Designing a nanobody against deoxyribonuclease TATDN1

The target was deoxyribonuclease TATDN1 from Bilateria, possibly just one domain of it, and the binder was a nanobody of 123 residues.

Target sequence: MNIASKLIRMKLIDIGANLTDPVFRGIYRGKQKHCDDFEDVLHRGFNVGIEKLIVTGGSLTESMKSIEVCADNPKLFCTVGCHPTRCDEFKADPEYFSKLKSLLTCDKVVAIGECGLDYDRLNFCAKDVQLEYFDRQFELAKQTKLPMFLHCRNSHSDFVNIMKRHRGDIVGGVVHSFTGTA

Starting nanobody: QVQLVESGGGLAKPGGSLRLSCVATGTTVRRALAGWYRQAPGKDRELVAEIDKHGRTDYADSVKGRFTISRDDAKNAVYLQMSDLKSEDTAVYYCNIIIISRRGGTLSIYSYWGQGTRVTVSS

Co-folded model of the target and the binder:
Amino acid sequence: MNIASKLIRMKLIDIGANLTDPVFRGIYRGKQKHCDDFEDVLHRGFNVGIEKLIVTGGSLTESMKSIEVCADNPKLFCTVGCHPTRCDEFKADPEYFSKLKSLLTCDKVVAIGECGLDYDRLNFCAKDVQLEYFDRQFELAKQTKLPMFLHCRNSHSDFVNIMKRHRGDIVGGVVHSFTGTA
Amino acid sequence: QVQLVESGGGLAKPGGSLRLSCVATGTTVRRALAGWYRQAPGKDRELVAEIDKHGRTDYADSVKGRFTISRDDAKNAVYLQMSDLKSEDTAVYYCNIIIISRRGGTLSIYSYWGQGTRVTVSS
């Protein structure tokens, strides 16, 4: 498992009615890019230092491994979710969604994700499958009140539509942005 | 050996009520994600309701406001109170629990199912 290569910064999106464009910028609105924004997001974790690392889970198996790695490390936390390129796994295991839900009871899980849409990778998972299971993963965020770690590549229109559909059900999220390489 | 034993199914009239019970042995429901699923003839098994170890619940849209899931950790049991029953609620109802175990740094997920209890809603 390549834990050290999975460092992720998380930023909170304002949960109010305004979800326009935060998903495309991954920036907390109304705040300059100072440690204060990061400090507010990580308020409860500040006592362990600002060097917190989040290990991303991109499937059921990766989510389980991420939890295992984080269990005994006070500076490590993880996500639980299914990446758009892995969403065929939902169809292969009728209990996949419930198994993901069960992992959300683990204290080290701080976000739902990585999940979203990747239309550059339709050869790995068809568009309709990505859409269905991105939409379904919002149920995980609604149940736990955890923020989301989101993936959006070449899929902005559908991504924004799904985000708007669920804006009342989520507390926040961070979009992994690719400037210049998207 | 883990066993889940469902009871409380049977025949009901439309508008009636039933209470399903699921008693676990060989494990505890205290730390489990517990749920009720149903399968009508010729259809896929679908989630009806579930409850996590923190008491948070989730329901299928078709049963919201009519069914209530609960658990009793002291009796090691999970319940489904069904009210305002409709003919489309006719199915075999299955209890499911999902337990996470960590041993020697390895995480395992165990999923257990009961044998099912039939609910028939007809006039």

The starting design sat against a largely helical face of the target. In CDR3, nanobody L107 and I109 lay against target M64 and nearby side chains, while R102 formed a salt bridge with target D72. Nanobody L33, I98 and I100 rested along the target helix bearing S98, K101, S102 and L103, and E50 and D58 of CDR2 paired with target K101.

All structures and binding outcomes here were estimated by computation, and none was measured. Residues are numbered sequentially along each chain, without an antibody numbering scheme. Every mutation was in the nanobody, and each step was compared with the baseline, the best design up to that point.

Step 1. T to Y at position 106 altered a CDR3 residue that only grazed target E68. Predicted affinity was lower, and the mutation was dropped. The tyrosine also merely brushed E68, so its ring added no evident packing, though the contacts do not explain the decline.

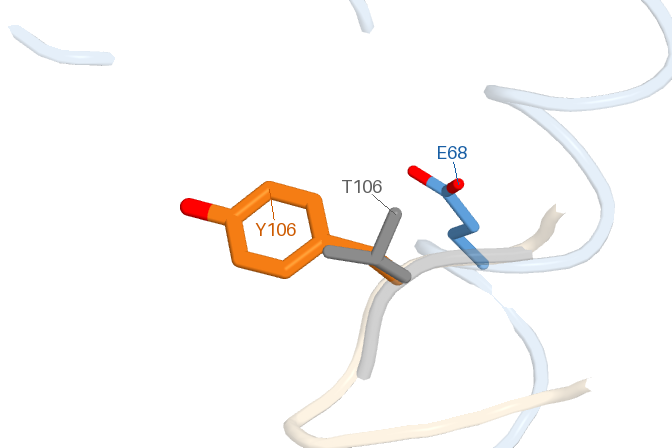
T to Y at position 106 beside target E68, with the old side chain gray, the new one orange and target residues blue. In every panel, a dashed line is a polar contact in that particular model; only those that persist from model to model count as bonds in the text.

Step 2. I to G at position 100 removed a CDR3 side chain that lay against target S102 and L103. Computed binding went up, and this design became the baseline. Glycine made no lasting contact, but nanobody D52 and H54 now rested on target T105. Isoleucine may have been a little bulky here, its removal letting CDR2 settle closer.

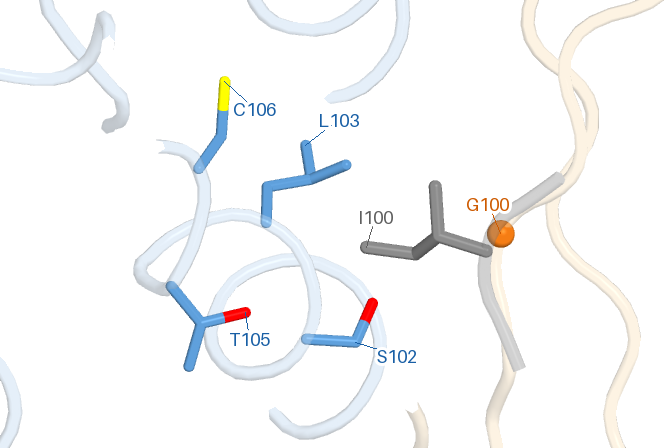
I to G at position 100, with target S102, L103, T105 and C106.

Step 3. Four mutations came together: L to Q at position 33, R to L at 102, L to F at 107 and S to G at 108. L33 had packed against target K101 and S102, R102 had paired with D72, and S108 had skimmed M64. L107 had nestled against target M64, I67 and E68, with a backbone hydrogen bond to E68. Predicted affinity was far lower, and the baseline stood. No reliable complex emerged, and the loss cannot be assigned to any one mutation.

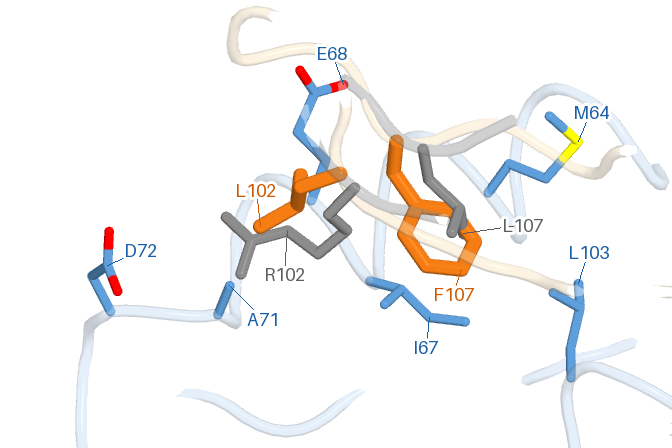
L to F at position 107 and R to L at 102, with target M64, I67, E68, A71, D72 and L103.

Step 4. L to I at position 33 reshaped the CDR1 side chain lying on target K101 and S102. Computed binding fell sharply, so leucine stayed. Isoleucine touched the same residues, but its surroundings shifted. Nanobody Y37 lost its hydrogen bond to target S98, E50 gained one and stopped packing on K101, D52 left T105, and R56 engaged Q143. Branching nearer the backbone probably disturbed a close fit.

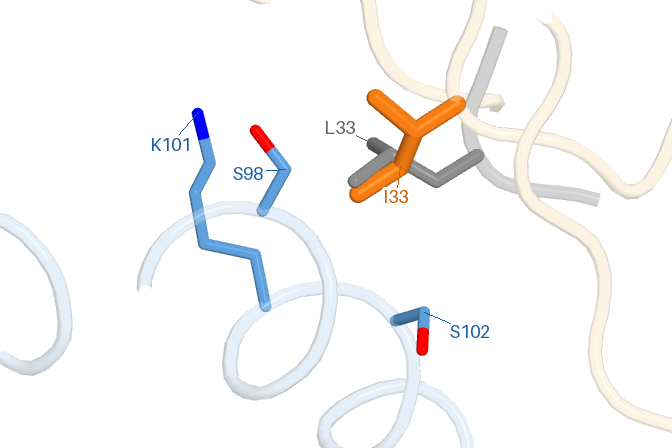
L to I at position 33, with target S98, K101 and S102.

Step 5. L to D at position 33 and L to Q at 107 replaced the leucines resting on target K101 and S102 and on M64, I67 and E68, respectively. The pair was set aside, its predicted affinity being much lower. The model gave no dependable placement. Polar groups are costly to bury, which may have mattered at either site.

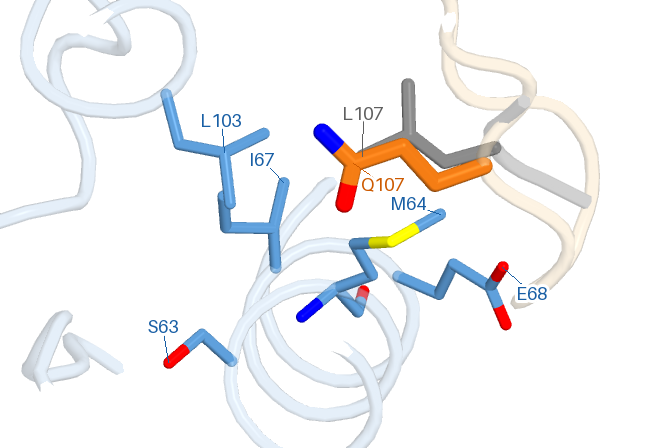
L to Q at position 107, overlaid on the earlier pose, with target S63, M64, I67, E68 and L103.

Step 6. N to H at position 96 changed a residue in faint contact with target E95, and L to P at 107 changed the leucine on M64, I67 and E68. Computed binding went down steeply, and neither was kept. The binding geometry was uncertain. Proline stiffens a loop and cannot donate a backbone hydrogen bond, a plausible but unisolated cause.

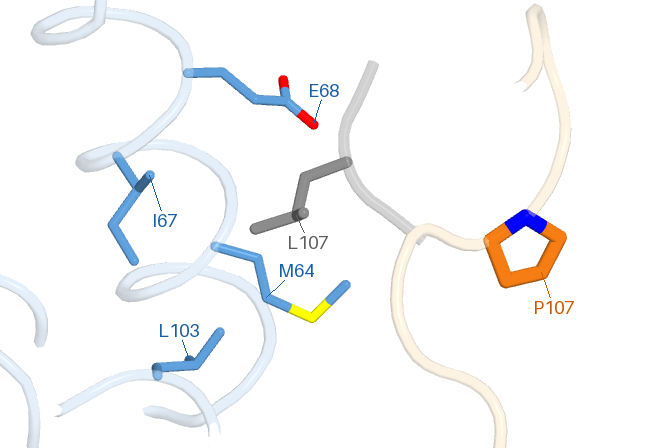
L to P at position 107, overlaid on the earlier pose, with target M64, I67, E68 and L103.

Step 7. This step combined R to D at position 56, I to L at 98, R to H at 102 and L to A at 107. The old residues had touched, in order, target T144, S98 and S102, D72, and the patch around M64. Predicted affinity was far below that of the baseline, which remained. No trustworthy pose was found. Alanine offers little packing and histidine is mostly uncharged, so several contacts may have weakened at once.

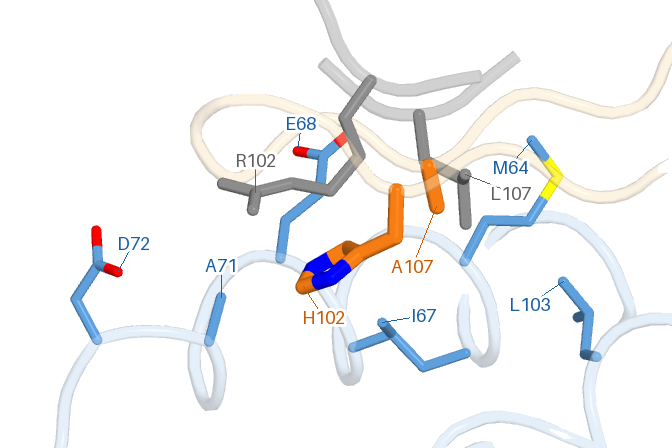
L to A at position 107 and R to H at 102, with target M64, I67, E68, A71, D72 and L103.

Step 8. I to G at position 98 removed the side chain on target S98 and S102, while L to I at 107 rebranched the one on M64, I67 and E68. A large drop in computed binding followed, and both were discarded. The nanobody could not be placed with confidence. A cavity at 98, a misfit at 107, or both could be responsible.

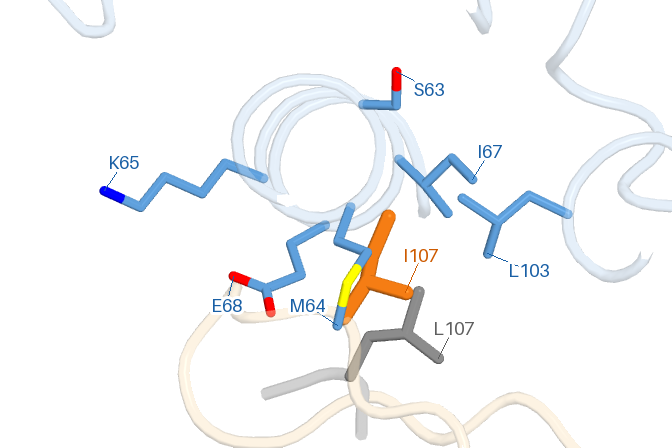
L to I at position 107, overlaid on the earlier pose, with target S63, M64, K65, I67, E68 and L103.

Step 9. D to T at position 58 neutralized a CDR2 residue that paired with target K101, packed against Q143 and sat near the like charge of E139. Predicted affinity was about the same, and the baseline was retained. Threonine hydrogen-bonded to Q143. That bond and relief from repulsion may have offset the lost salt bridge.

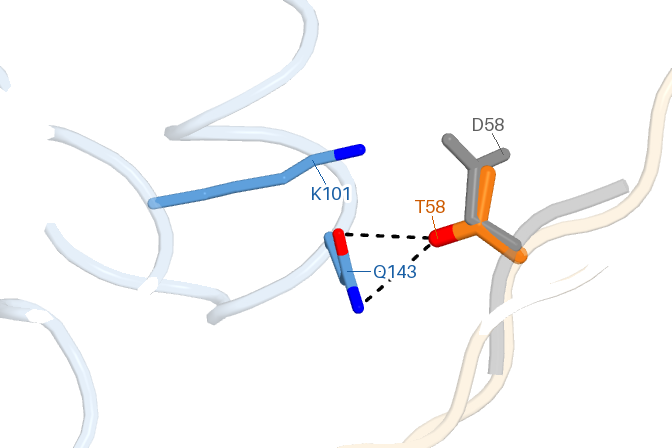
D to T at position 58, with target K101 and Q143.

Step 10. R to S at position 103 shortened a CDR3 residue with no persistent target contact. Computed binding was essentially unchanged, and arginine stayed. Serine made no steady contact either, suggesting that this side chain mattered little to the interface.

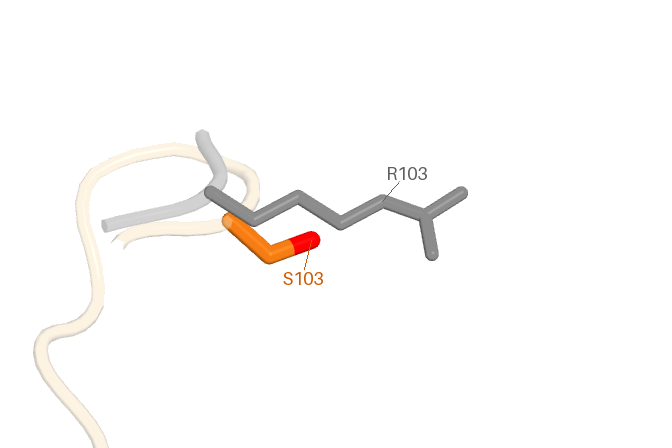
R to S at position 103, with no target residue near enough to draw.

Step 11. The mutations were K to S at position 53, D to T at 58, G to R at 104 and T to I at 106. K53 had leaned on target T105, D58 had met K101 and Q143, G104 had no stable partner, and T106 had grazed E68. Predicted affinity was higher, and all four entered the baseline. T58 hydrogen-bonded to target Q143, S53 only skimmed T105, R104 remained free and I106 still grazed E68. Nanobody L33 extended its packing to target S98. Since T58 alone had made little difference, the gain probably involved the other mutations, but the contacts do not show which.

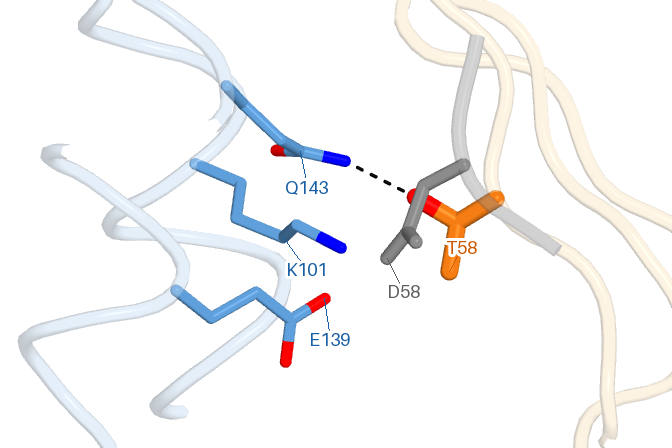
D to T at position 58, with target K101, E139 and Q143.

Step 12. D to R at position 52, R to Y at 102, S to M at 108 and I to L at 109 were made together. D52 had rested on target T105, R102 had paired with D72, S108 had brushed M64, and I109 had packed against M64, K99 and L103. Computed binding went down heavily, leaving the baseline in place. No convincing complex was obtained. Charge reversal at 52, loss of charge at 102 and altered packing were all possible causes.

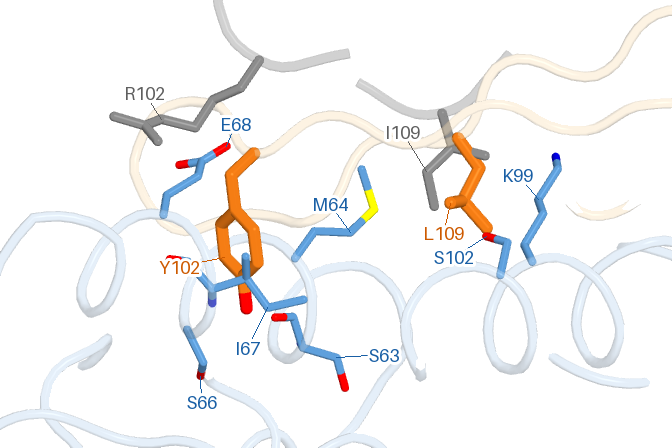
I to L at position 109 and R to Y at 102, overlaid on the earlier pose, with target S63, M64, S66, I67, E68, K99 and S102.

Step 13. CDR3 received N to K at position 96, I to N at 98, G to N at 105 and I to N at 106. I98 had packed against target S98, K99 and S102, whereas N96 had just reached E95 and the other two just reached E68. Predicted affinity was lower, and the set was not adopted. K96 formed a salt bridge with target E95, N98 hydrogen-bonded to S98 and S102, and N105 and N106 stayed peripheral. However, nanobody L33 and Y37 lost their contacts with target S98, and T58 its bond to Q143. The new polar bonds may not have repaid the cost of shedding water and losing packing.

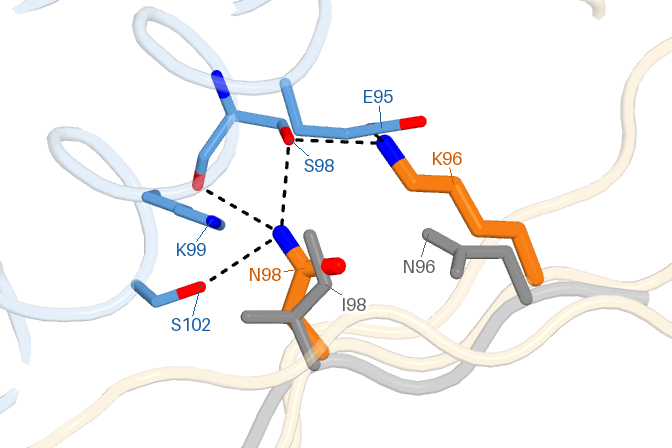
I to N at position 98 and N to K at 96, with target E95, S98, K99 and S102.

Step 14. T to S at position 57 and R to K at 102 accompanied L to P at 107 and I to P at 109. T57 had grazed target Q143, R102 had paired with D72, and L107 and I109 had covered the patch around M64. Computed binding dropped a long way, and the baseline held. S57 and K102 found no steady partner. Both prolines still touched target M64, but the backbone bond from 107 to E68 was gone, and nanobody L33 and Y37 disengaged from target S98. The prolines may have distorted the loop, and lysine's charge did not preserve the salt bridge in this setting.

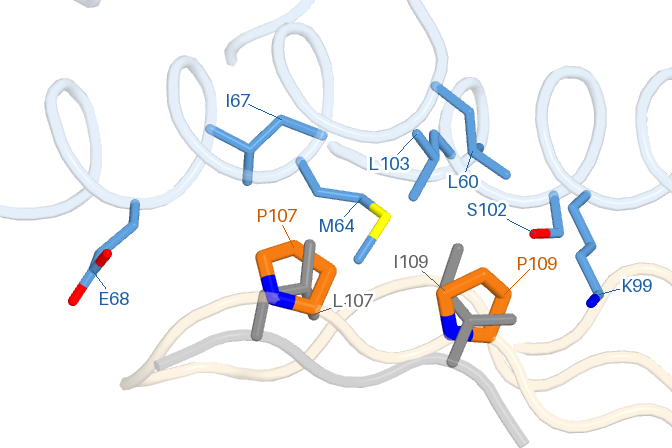
L to P at position 107 and I to P at 109, with target L60, M64, I67, E68, K99, S102 and L103.

Step 15. This variant carried L to N at position 33, R to H at 56, I to L at 98 and I to W at 109. L33 and I98 had shared target S98 and S102, R56 had lain on Q143 and T144, and I109 on M64, K99 and L103. With predicted affinity much lower, none was carried forward. Its pose was unreliable. Tryptophan may have been too large, though the other mutations could also account for the loss.

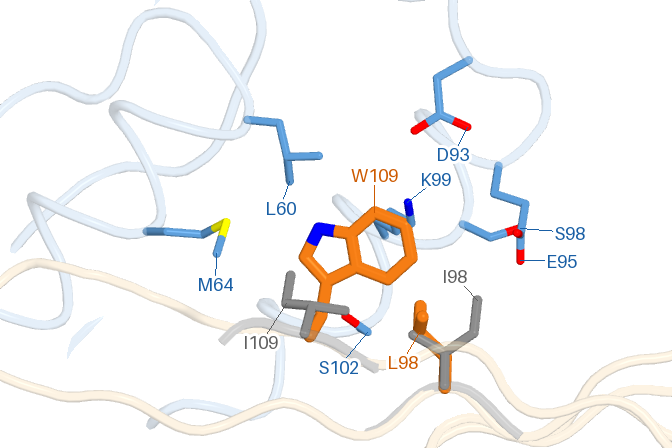
I to W at position 109 and I to L at 98, overlaid on the earlier pose, with target L60, M64, D93, E95, S98, K99 and S102.

Step 16. D to E at position 52 lengthened the side chain on target T105, and I to Q at 106 changed one at the edge of E68. Computed binding was greatly reduced, so the baseline was kept. E52 packed against target K101 instead of T105, while Q106 remained marginal. The displaced contact at 52 is the likelier cause, but it was not tested alone.

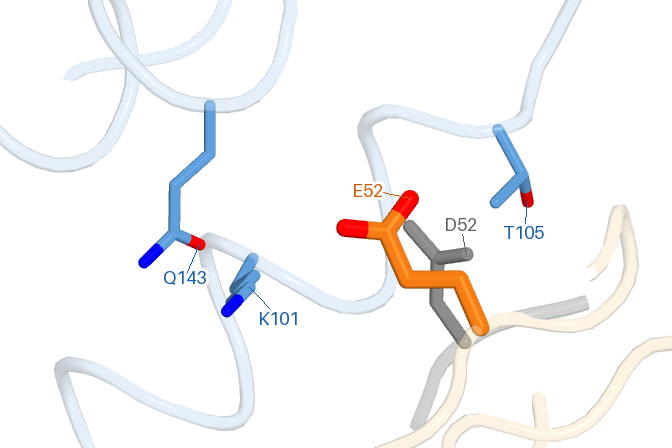
D to E at position 52, with target K101, T105 and Q143.

Step 17. G to V at position 100 and S to T at 101 changed two CDR3 residues that lacked steady target contacts. Predicted affinity was higher, and both joined the baseline. V100 packed against target S102 and L103, while T101 stayed clear. Valine, one carbon smaller than the original isoleucine, may have restored packing without crowding, since nanobody D52 and H54 remained on target T105. A contribution from T101 cannot be excluded.

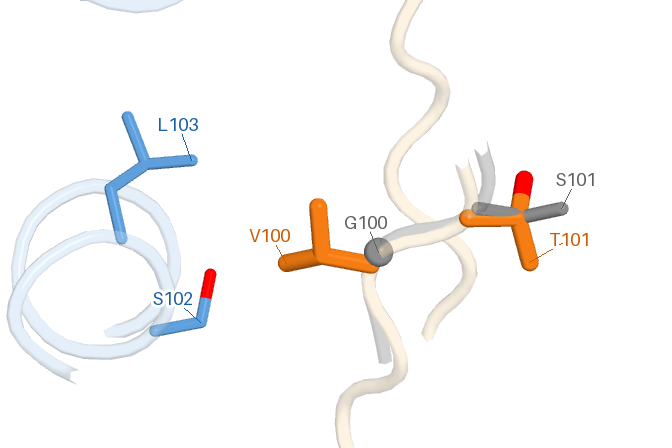
G to V at position 100 and S to T at 101, with target S102 and L103.

The design from step 17 was the best overall, with a confidently modelled interface and far higher predicted affinity than the start. Its new residues were S53, T58, V100, T101, R104 and I106.

Final nanobody: QVQLVESGGGLAKPGGSLRLSCVATGTTVRRALAGWYRQAPGKDRELVAEIDSHGRTTYADSVKGRFTISRDDAKNAVYLQMSDLKSEDTAVYYCNIIIVTRRRGILSIYSYWGQGTRVTVSS

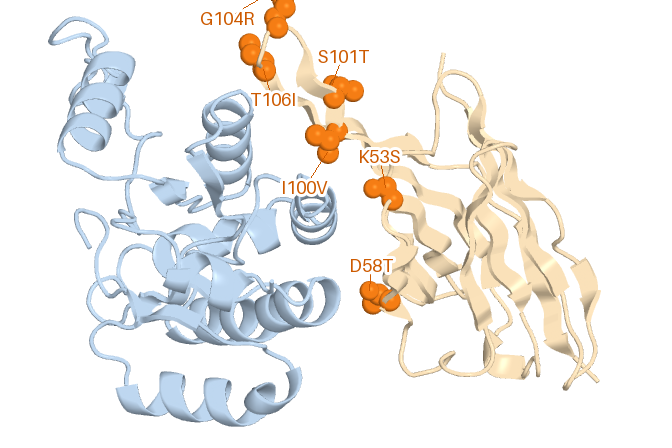
The final complex, with the target pale blue, the nanobody pale orange and side chains that differ from the start as orange spheres.

On this target, the predictions favored closely fitted aliphatic side chains: nanobody L33 and I98 along target S98 and S102, and L107 and I109 around target M64. Every variant that altered one of these had lower computed binding, although only position 33 was tested alone, where even isoleucine was costly. At position 100, facing target S102 and L103, something smaller than isoleucine was preferred.

Around this core, the favored designs kept nanobody R102 paired with target D72, E50 with K101, Y37 bonded to S98, S111 and W113 at E95, and the short D52 on T105. In the final model, nanobody R56 and T58 also engaged target Q143. Position 58 did not need its charge, and position 103 tolerated serine. The predictions argued against tyrosine at 106 and, less directly because these mutations came in groups, against polar residues in the core, prolines at 107 and 109, longer side chains at 52 and replacing the arginine at 102.